# Helical minibinder recognition of a Caballeronia flavodoxin

Target, a flavodoxin from Caballeronia: MSRVLIVYFSRTGATRRVAAALATTLHADVEEIIDRSDRSGTLGILRCVLDSVMRRSASVEPMRHDLSAYQMVVIGSPVWAGRVSAPVRAWLATHRRRLPRVALFCTLAGRSSESALKELCELAAKQPVARCAISQRNAPQGEESRALNLFAQRIERTLAHIEEIEWAA

Starting binder, 71 residues: NDDEEEELYEEFVEQVPILLPLAYDEIVKMLKNGKFKSIKEAIEVFKDVKVAIVEAAKEELNAKLDELENQ

The predicted pose of the binder on its target:
């Protein structure tokens, strides 16, 4: 039974691939945030970009997993111009009060921006146990793969510490 | 194959010039509808939108190249 849920939005599959890699490492359940809006094609790019830059919300499908069943929720978003995607913004606005411990990641096509991870922290209204920014490429390579491994290790250490406290009590 | 890759790169180069006028038109509509506090705010938003368009188009190109690699 998994102690970790990974919740993410993905437009092109880049964030999905990072989430899948993390899920394997952490033995986590995954839930993709499904945006009811069409974000494919040229008009889809325009919608995604405008919604992100304007910090808009989105209409997303209801959660299928029960957050109270997990000790850790990992939240991932693609990022454009340093902004969190509208579907992740909407999801966090709805669910942030019910989050357990959190870890945060974002995927980038451009240069890294601390502002996106900062925005995720603000939206989650919690101090994350770990934060990570990953390139929107086929797979994490080199420094990015090492960063992702360190991110997963911090999550695993936190889970191990929680288990020690529970046994000691 | 080289021809398919060249076509994808050409599509990327063409996509940004298509998106910029559409984004400009949308921002002008929003300004006229009072969605911004000032013209200065609208200009700053458009600057960020231009960056985001390039990044989103690059993301799309990378995803299509990844698909081609997996054939």
């Amino acid at each position: 039974m998994s102690r970790v849920l990974i919740v993410y939005f993905s437009r092109t599959g880049a964030t999905r691939r990072v989430a899948a890699a993390l899920a394997t490492t952490l033995h986590a359940d995954v839930e993709e945030i499904i945006d009811r809006s069409d974000r494919s094609g040229t008009l889809g790019i325009l919608r995604c970009v405008l919604d992100s830059v304007m910090r808009r919300s989105a209409s997303v499908e209801p959660m299928r997993h029960d957050l109270s069943a997990y000790q850790m929720v990992v939240i991932g978003s693609p990022v454009w111009a340093g902004r969190v995607s509208a579907p992740v913004r909407a999801w966090l606005a709805t669910h942030r009060r019910r989050l357990p411990r959190v870890a945060l990641f974002c995927t980038l096509a451009g240069r890294s921006s601390e502002s996106a991870l900062k925005e995720l922290c603000e939206l989650a209204a919690k101090q994350p146990v770990a934060r990570c920014a990953i390139s929107q490429r086929n797979a994490p390579q080199g420094e990015e793969s090492r960063a992702l491994n360190l991110f997963a290790q911090r999550i695993e250490r936190t889970l191990a510490h929680i288990e020690e406290i529970e046994w000691a009590a | 194959n080289d021809d398919e890759e060249e076509e994808l790169y050409e599509e990327f180069v063409e996509q940004v010039p298509i998106l910029l006028p559409l984004a400009y038109d949308e921002i002008v509509k929003m300004l006229k509808n009072g969605k911004f506090k000032s013209i200065k705010e609208a200009i700053e938003v458009f600057k960020d939108v231009k960056v985001a368009i390039v990044e989103a188009a690059k993301e799309e190109l990378n995803a299509k190249l990844d698909e081609l690699e997996n054939q």

The site on the target combined a largely hydrophobic helical surface (T42, I45, L46, V49, L50, V53 and M54) with loops bearing R11, T12, W80, A81, R83, A109 and Q136. The target's A14 and R17 lay in another helix. The binder's first helix leaned against the hydrophobic surface, while its second ran from there across the loops.

All structures and binding effects described here were computed, and none was measured. Each candidate carried several replacements and was compared with the reference, the best design up to that point.

## V13→E, M30→L and A56→L

Together, V13→E, M30→L and A56→L were predicted to leave binding about unchanged. In the first helix, position 13 stayed off the interface and L30 met target M54 as methionine had. In the second, A56 had formed a backbone hydrogen bond to target R11, whereas L56 rested against target I45 and W80. Lost contacts, including binder D48's salt bridge to target R83, may have offset that gain. The starting design remained the reference.

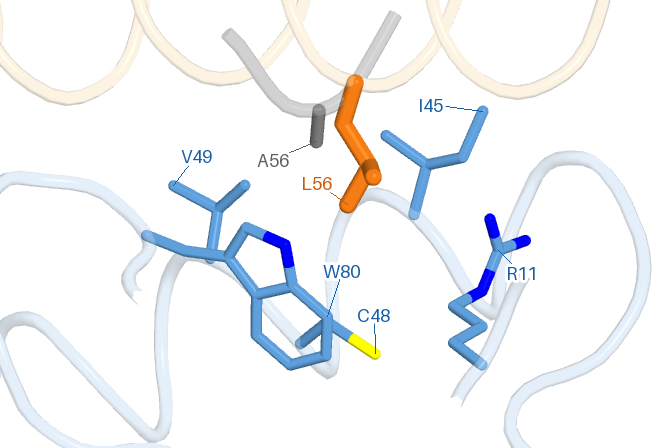
A56→L beside target R11, I45, V49 and W80, with the old side chain gray, the new one orange and target residues blue. Each close-up shows one of several predicted models, with close polar atoms joined by dashes; the text follows the consensus of the predictions, so the two can differ.

## L22→Y and A52→E

The pair L22→Y and A52→E was predicted to impair binding severely, and no reliable complex emerged. L22, in the first helix, had only grazed target L46, but A52, in the second, had nestled against target V49 and W80. A long, charged side chain probably fitted that nonpolar spot badly, although the tyrosine may have contributed.

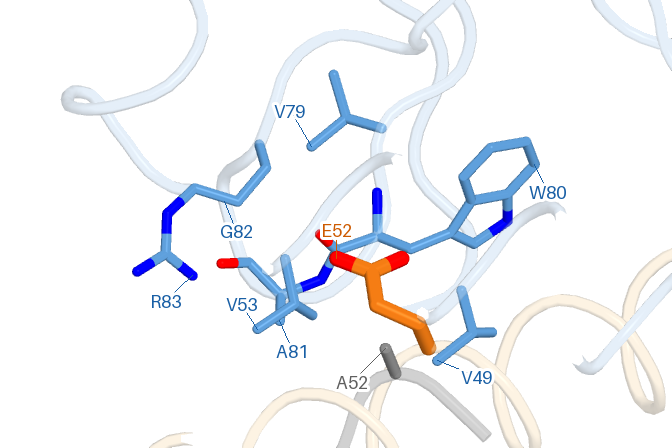
A52→E laid onto the earlier design's pose, near target V49, V53, W80 and A81.

## E55→M and N62→L

With E55→M and N62→L in the second helix, the candidate was predicted to impair binding. E55 had hydrogen-bonded to the backbone of target A81, a bond methionine could not reproduce as it settled against target A109. L62 lost asparagine's faint contact with target Q136. Giving up a polar anchor was a plausible cause.

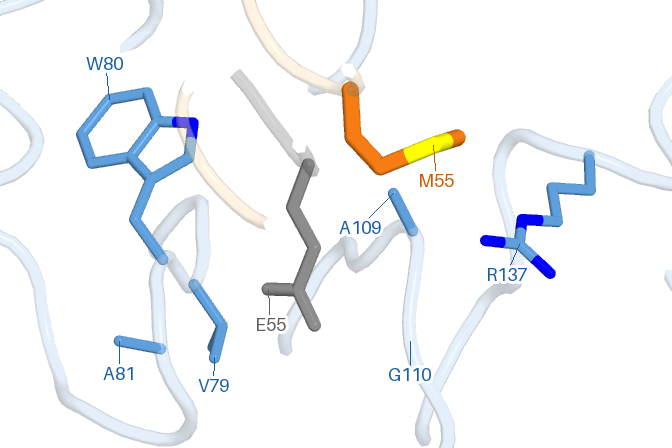
E55→M near target W80, A81, A109 and G110.

## E26→W and E60→D

No appreciable change in binding was predicted for E26→W with E60→D. The tryptophan extended the first helix's contact from target L50 to M54, but binder M30 lost its own hold on M54. D60 preserved the salt bridge to target R11 and also touched target I45. The larger ring seemed mainly to redistribute contact, and neither replacement was retained.

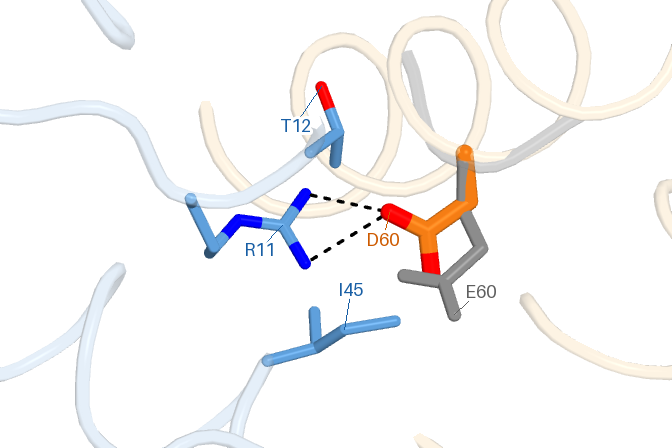
E60→D near target R11, T12 and I45.

## A52→S and E69→V

A52→S and E69→V were predicted to impair binding greatly. Position 69, near the binder's end, made no lasting contact in either form. S52 still met target V49 and W80 and added a hydrogen bond to the target's A81 backbone, while binder F36 and V45 left target M54. The hydroxyl may have been costly to bury or may have shifted the helix; either way, a new hydrogen bond did not ensure a better interface.

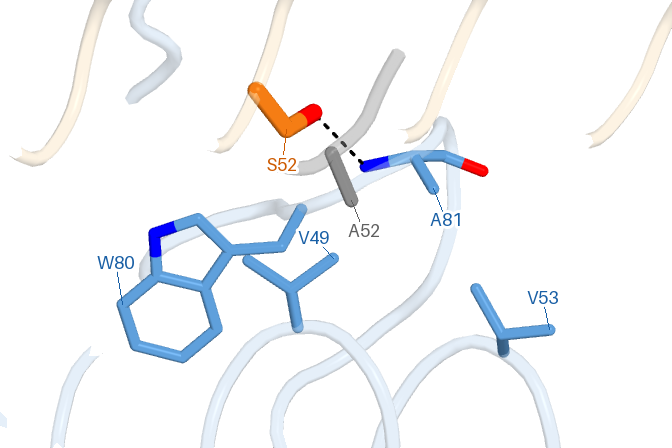
A52→S among target V49, V53, W80 and A81.

## D48→L and A56→F

Combining D48→L with A56→F was predicted to improve binding, and this candidate became the reference. L48 gave up the salt bridge to target R83 for nonpolar contact with target V53 and A81. Where alanine had offered a backbone hydrogen bond, F56 lay among target R11, T12, I45, V49 and W80.

The broad ring appeared to fill a space between the target's helix and loops. Leucine there had reached less of that surface, but the gain could not be assigned to F56 alone.

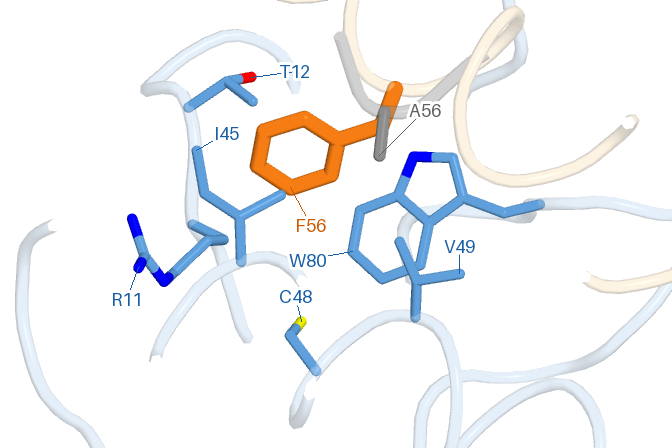
A56→F among target R11, T12, I45, V49 and W80.

## L22→Q and M30→F

A large loss of binding was predicted for L22→Q and M30→F, both in the first helix. Q22, like leucine, merely skirted target T42, L43 and L46. F30 met target M54 and R56, where methionine had met L50 and M54. These modest shifts did not explain the size of the loss, though a polar residue at 22 might have weakened the binder's own packing.

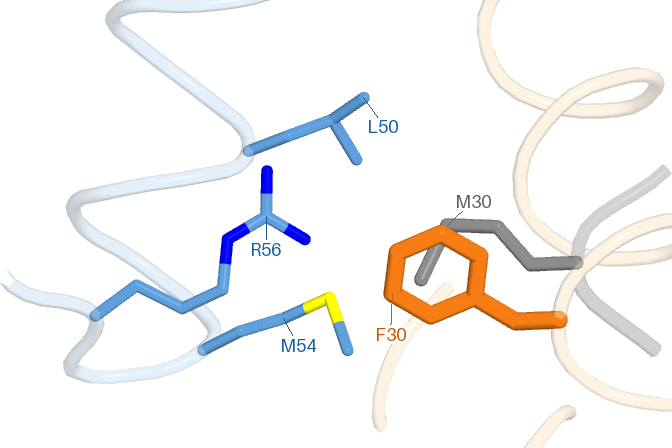
M30→F near target L50, M54 and R56.

## L48→I and K58→F

L48→I with K58→F was predicted to be roughly neutral for binding, so the reference stood. Isoleucine kept the contact with target V53 and touched target R83 in place of A81. F58 remained as marginal to target A109 as lysine had been, suggesting that an aromatic ring offers little without a surface within reach.

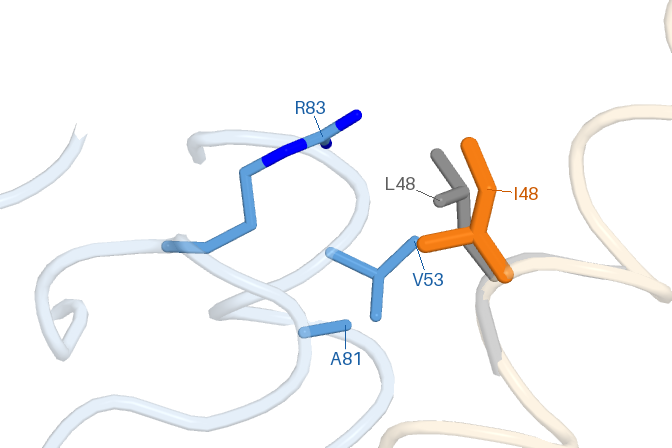
L48→I near target V53, A81 and R83.

## V45→M, L48→Y and E59→V

The second-helix replacements V45→M, L48→Y and E59→V were predicted to impair binding sharply, leaving no dependable docked structure. V45 and L48 had rested on target M54 and V53, respectively, and both became larger. E59 had hydrogen-bonded to target T12 and W80, which valine's side chain cannot do. Crowding, lost bonds or both could have been responsible.

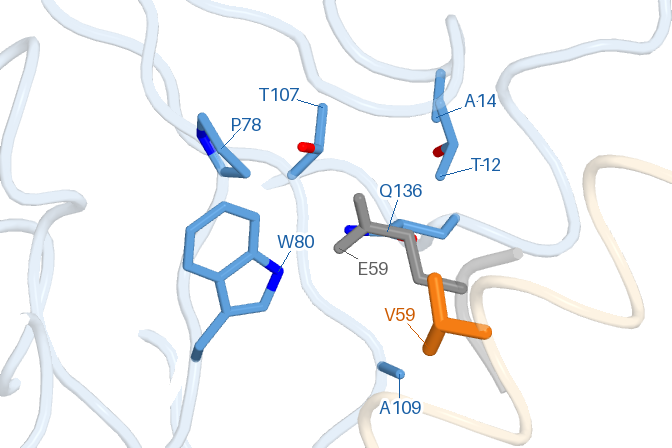
E59→V near target T12, A14, W80 and A109.

## N62→M and E69→D

Predicted binding hardly moved with N62→M and E69→D, and neither was kept. Methionine lay against target Q136 as asparagine had, while position 69 stayed clear of the target. The contact at 62 apparently did not require an amide.

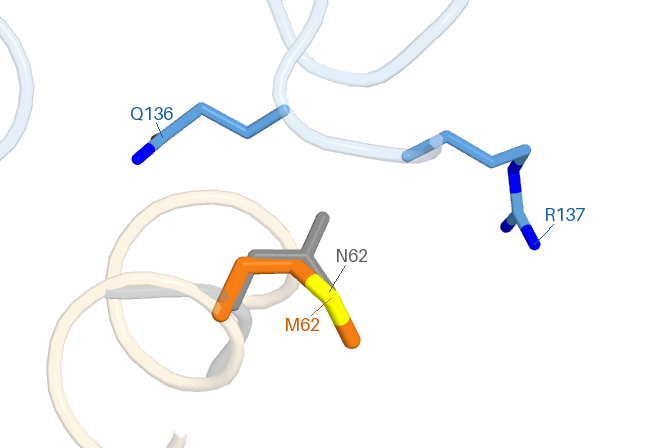
N62→M beside target Q136 and R137.

## V13→E, E55→D and A63→V

V13→E, E55→D and A63→V were together predicted to improve binding, giving a new reference. E13 made no lasting target contact. The shorter D55 kept the hydrogen bond to the target's A81 backbone and lay against target W80 instead of G110. V63 extended alanine's contact with target A14 to include T12. A less flexible anchor and slightly fuller packing could both have helped, but their effects were not separated.

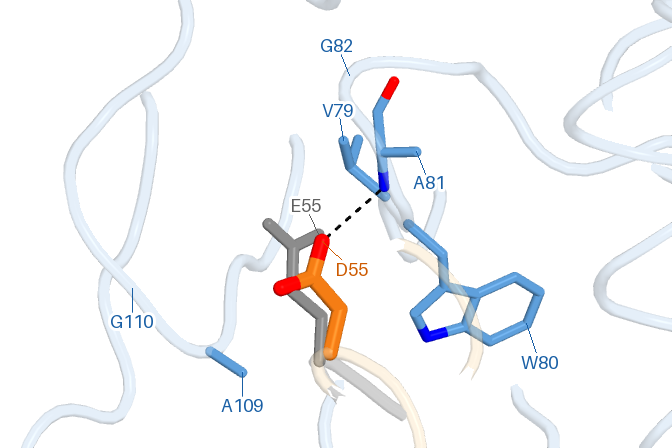
E55→D near target W80, A81, A109 and G110.

## E10→K, V28→K and E69→D

The set E10→K, V28→K and E69→D was predicted to have little effect on binding and was not retained. None of these positions engaged the target before or afterward. Making the first helix more positive at sites outside the interface seemed to matter little.

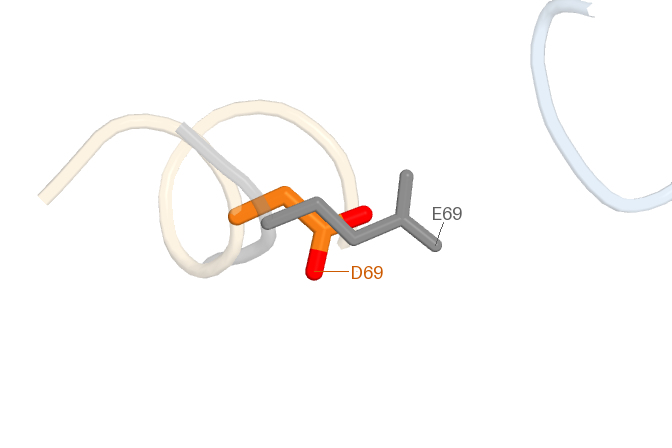
E69→D, with no target residue close enough to be drawn.

## D55→N, F56→D and E59→I

For D55→N, F56→D and E59→I, the prediction was markedly impaired binding. N55 lost the bond to the target's A81 backbone, and I59 lost those to target T12 and W80; both now touched target A109. D56 formed a salt bridge with target R11 and a hydrogen bond with W80, but lacked the ring's contacts with target T12 and V49. The new polar pairings apparently could not compensate for this combined disruption.

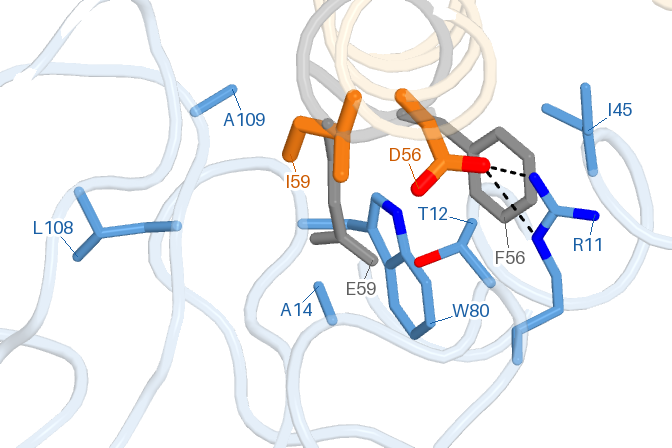
F56→D and E59→I near target R11, T12, I45, W80 and A109.

## N1→H, M30→L and A52→G

N1→H, M30→L and A52→G left predicted binding much as it was. The binder's first residue stayed away from the target, and L30 maintained contact with target M54. Without alanine's methyl group, G52 only brushed target V49, W80 and A81. Position 52 thus seemed to tolerate shrinking better than growing. The reference was unchanged.

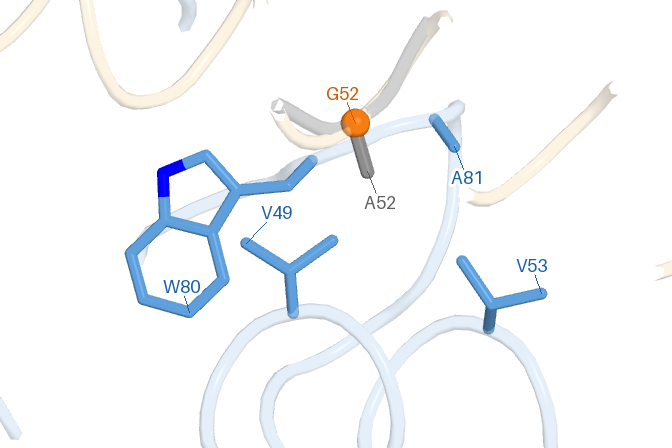
A52→G near target V49, V53, W80 and A81.

## I18→E and V45→T

Neither a clear gain nor a clear loss in binding was predicted for I18→E with V45→T. In the first helix, E18 hydrogen-bonded to target T42, which isoleucine had scarcely reached. The more polar T45 loosened valine's contact with target M54. The effects may have cancelled or both been small, and the candidate was set aside.

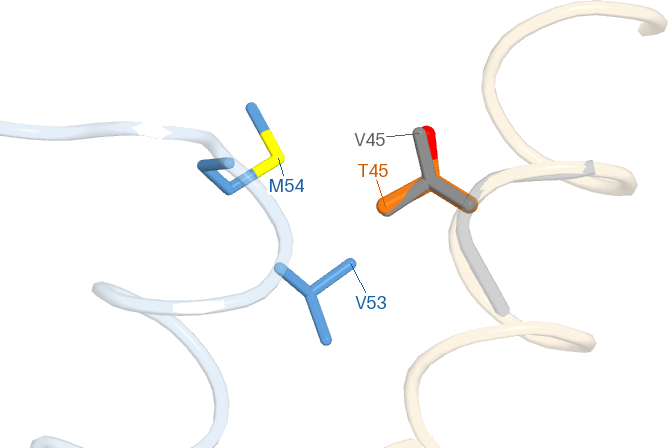
V45→T near target V53 and M54.

## A23→I, E60→D and D66→S

A23→I, E60→D and D66→S were predicted to impair binding. I23 pressed more fully against target L46 than alanine had, and D60 kept glutamate's contact with target T12. S66 reduced a salt bridge with target R17 to a hydrogen bond. Since E60→D had appeared in a neutral candidate, the lost charge pairing or crowding at 23 seemed the likelier cause.

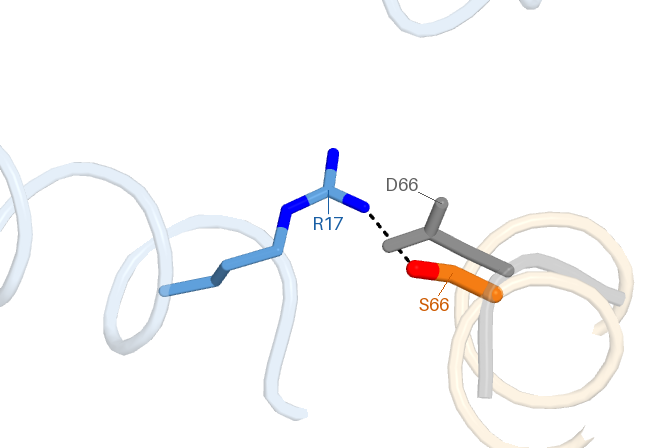
D66→S beside target R17.

## A52→I, E60→F and D66→N

Predicted binding fell steeply with A52→I, E60→F and D66→N, and the complex could not be modelled with confidence. Isoleucine added branched bulk where alanine had fitted against target V49 and W80. Phenylalanine replaced a glutamate touching target T12, and asparagine removed the charge paired with target R17. The result was consistent with limited room at 52, without isolating it.

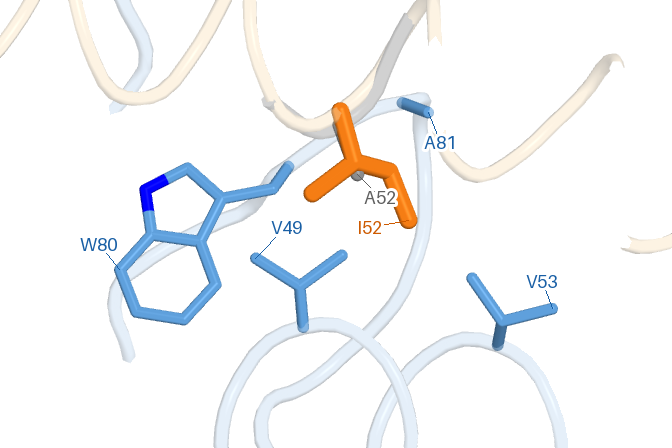
A52→I near target V49, V53, W80 and A81.

## M30→L and L48→I

M30→L and L48→I were predicted to preserve binding at about the same level. L30 still met target M54, while I48 met target V53 and additionally R83. Both positions appeared to accept similarly sized aliphatic side chains, with no advantage over the reference.

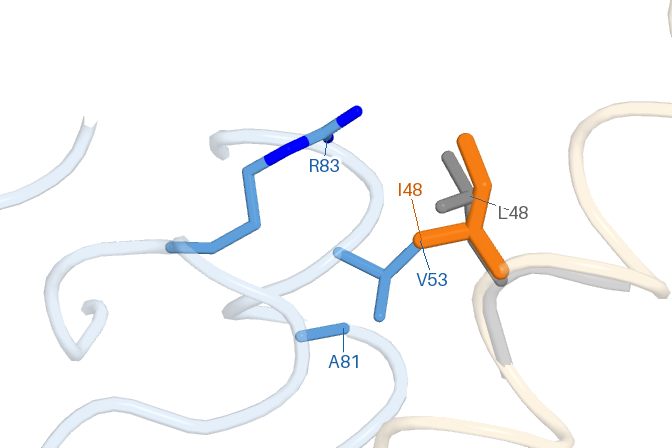
L48→I beside target V53, A81 and R83.

## I18→H and E59→F

The candidate bearing I18→H and E59→F was predicted to impair binding heavily. H18 gained a hydrogen bond to target T42. F59 kept contact with target T12, A14 and W80 and spread to T107, L108 and A109, but lost glutamate's hydrogen bonds. Binder F36 and V45 also parted from target M54. As with valine and isoleucine at 59, nonpolar surface seemed a poor substitute for the carboxylate.

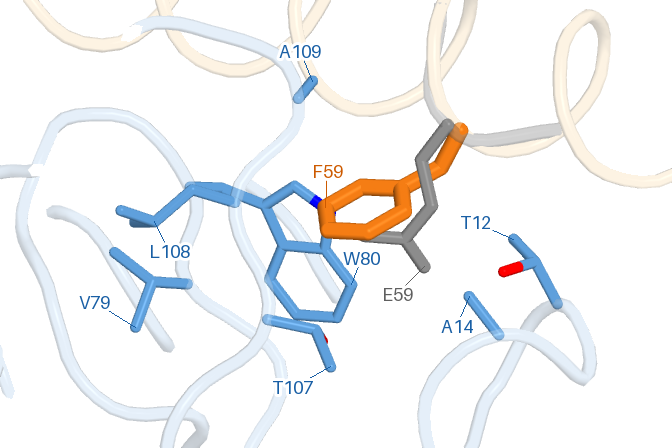
E59→F among target T12, A14, W80, T107, L108 and A109.

## The final design

The best design carried V13→E, D48→L, E55→D, A56→F and A63→V. It was predicted to bind far better than the starting design, with a confidently modelled interface.

Final binder: NDDEEEELYEEFEEQVPILLPLAYDEIVKMLKNGKFKSIKEAIEVFKLVKVAIVDFAKEELNVKLDELENQ

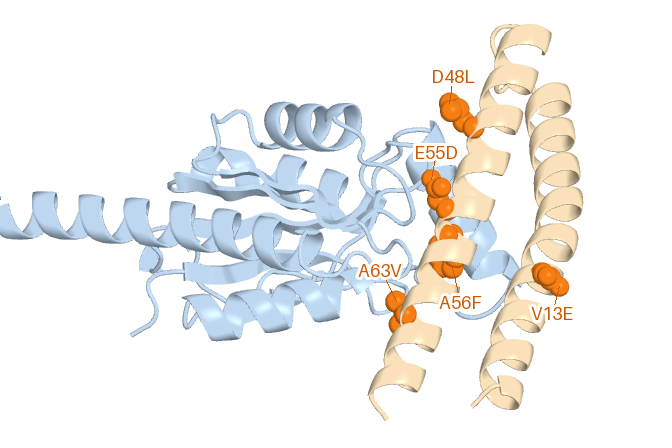
The final complex, with the target pale blue, the binder pale orange and side chains that differ from the start shown as orange spheres.

## What the target wants from a binder

The predictions favored a hydrophobic contact surface with well-placed acidic residues, mostly on the binder's second helix. At its center, they favored an aromatic F56 between target I45, V49 and W80, and alanine or glycine at 52. Leucine or isoleucine at 48 suited target V53, and valine at 63 suited target T12 and A14. Binder L19 covered target T42, I45 and L46, while methionine or leucine at 30, with F36 and V45, covered target M54.

The favored polar contacts were D55 to the target's A81 backbone, E59 to target T12 and W80, and, less certainly, D66 to target R17.

The predictions argued against anything larger than alanine at 52, nonpolar residues at 59 and, more tentatively, replacing L22 or losing the carboxylate at 55. Because replacements came in groups, these preferences remained inferences. Extra contacts generally brought no predicted benefit when they came at the expense of the hydrogen bonds around target W80.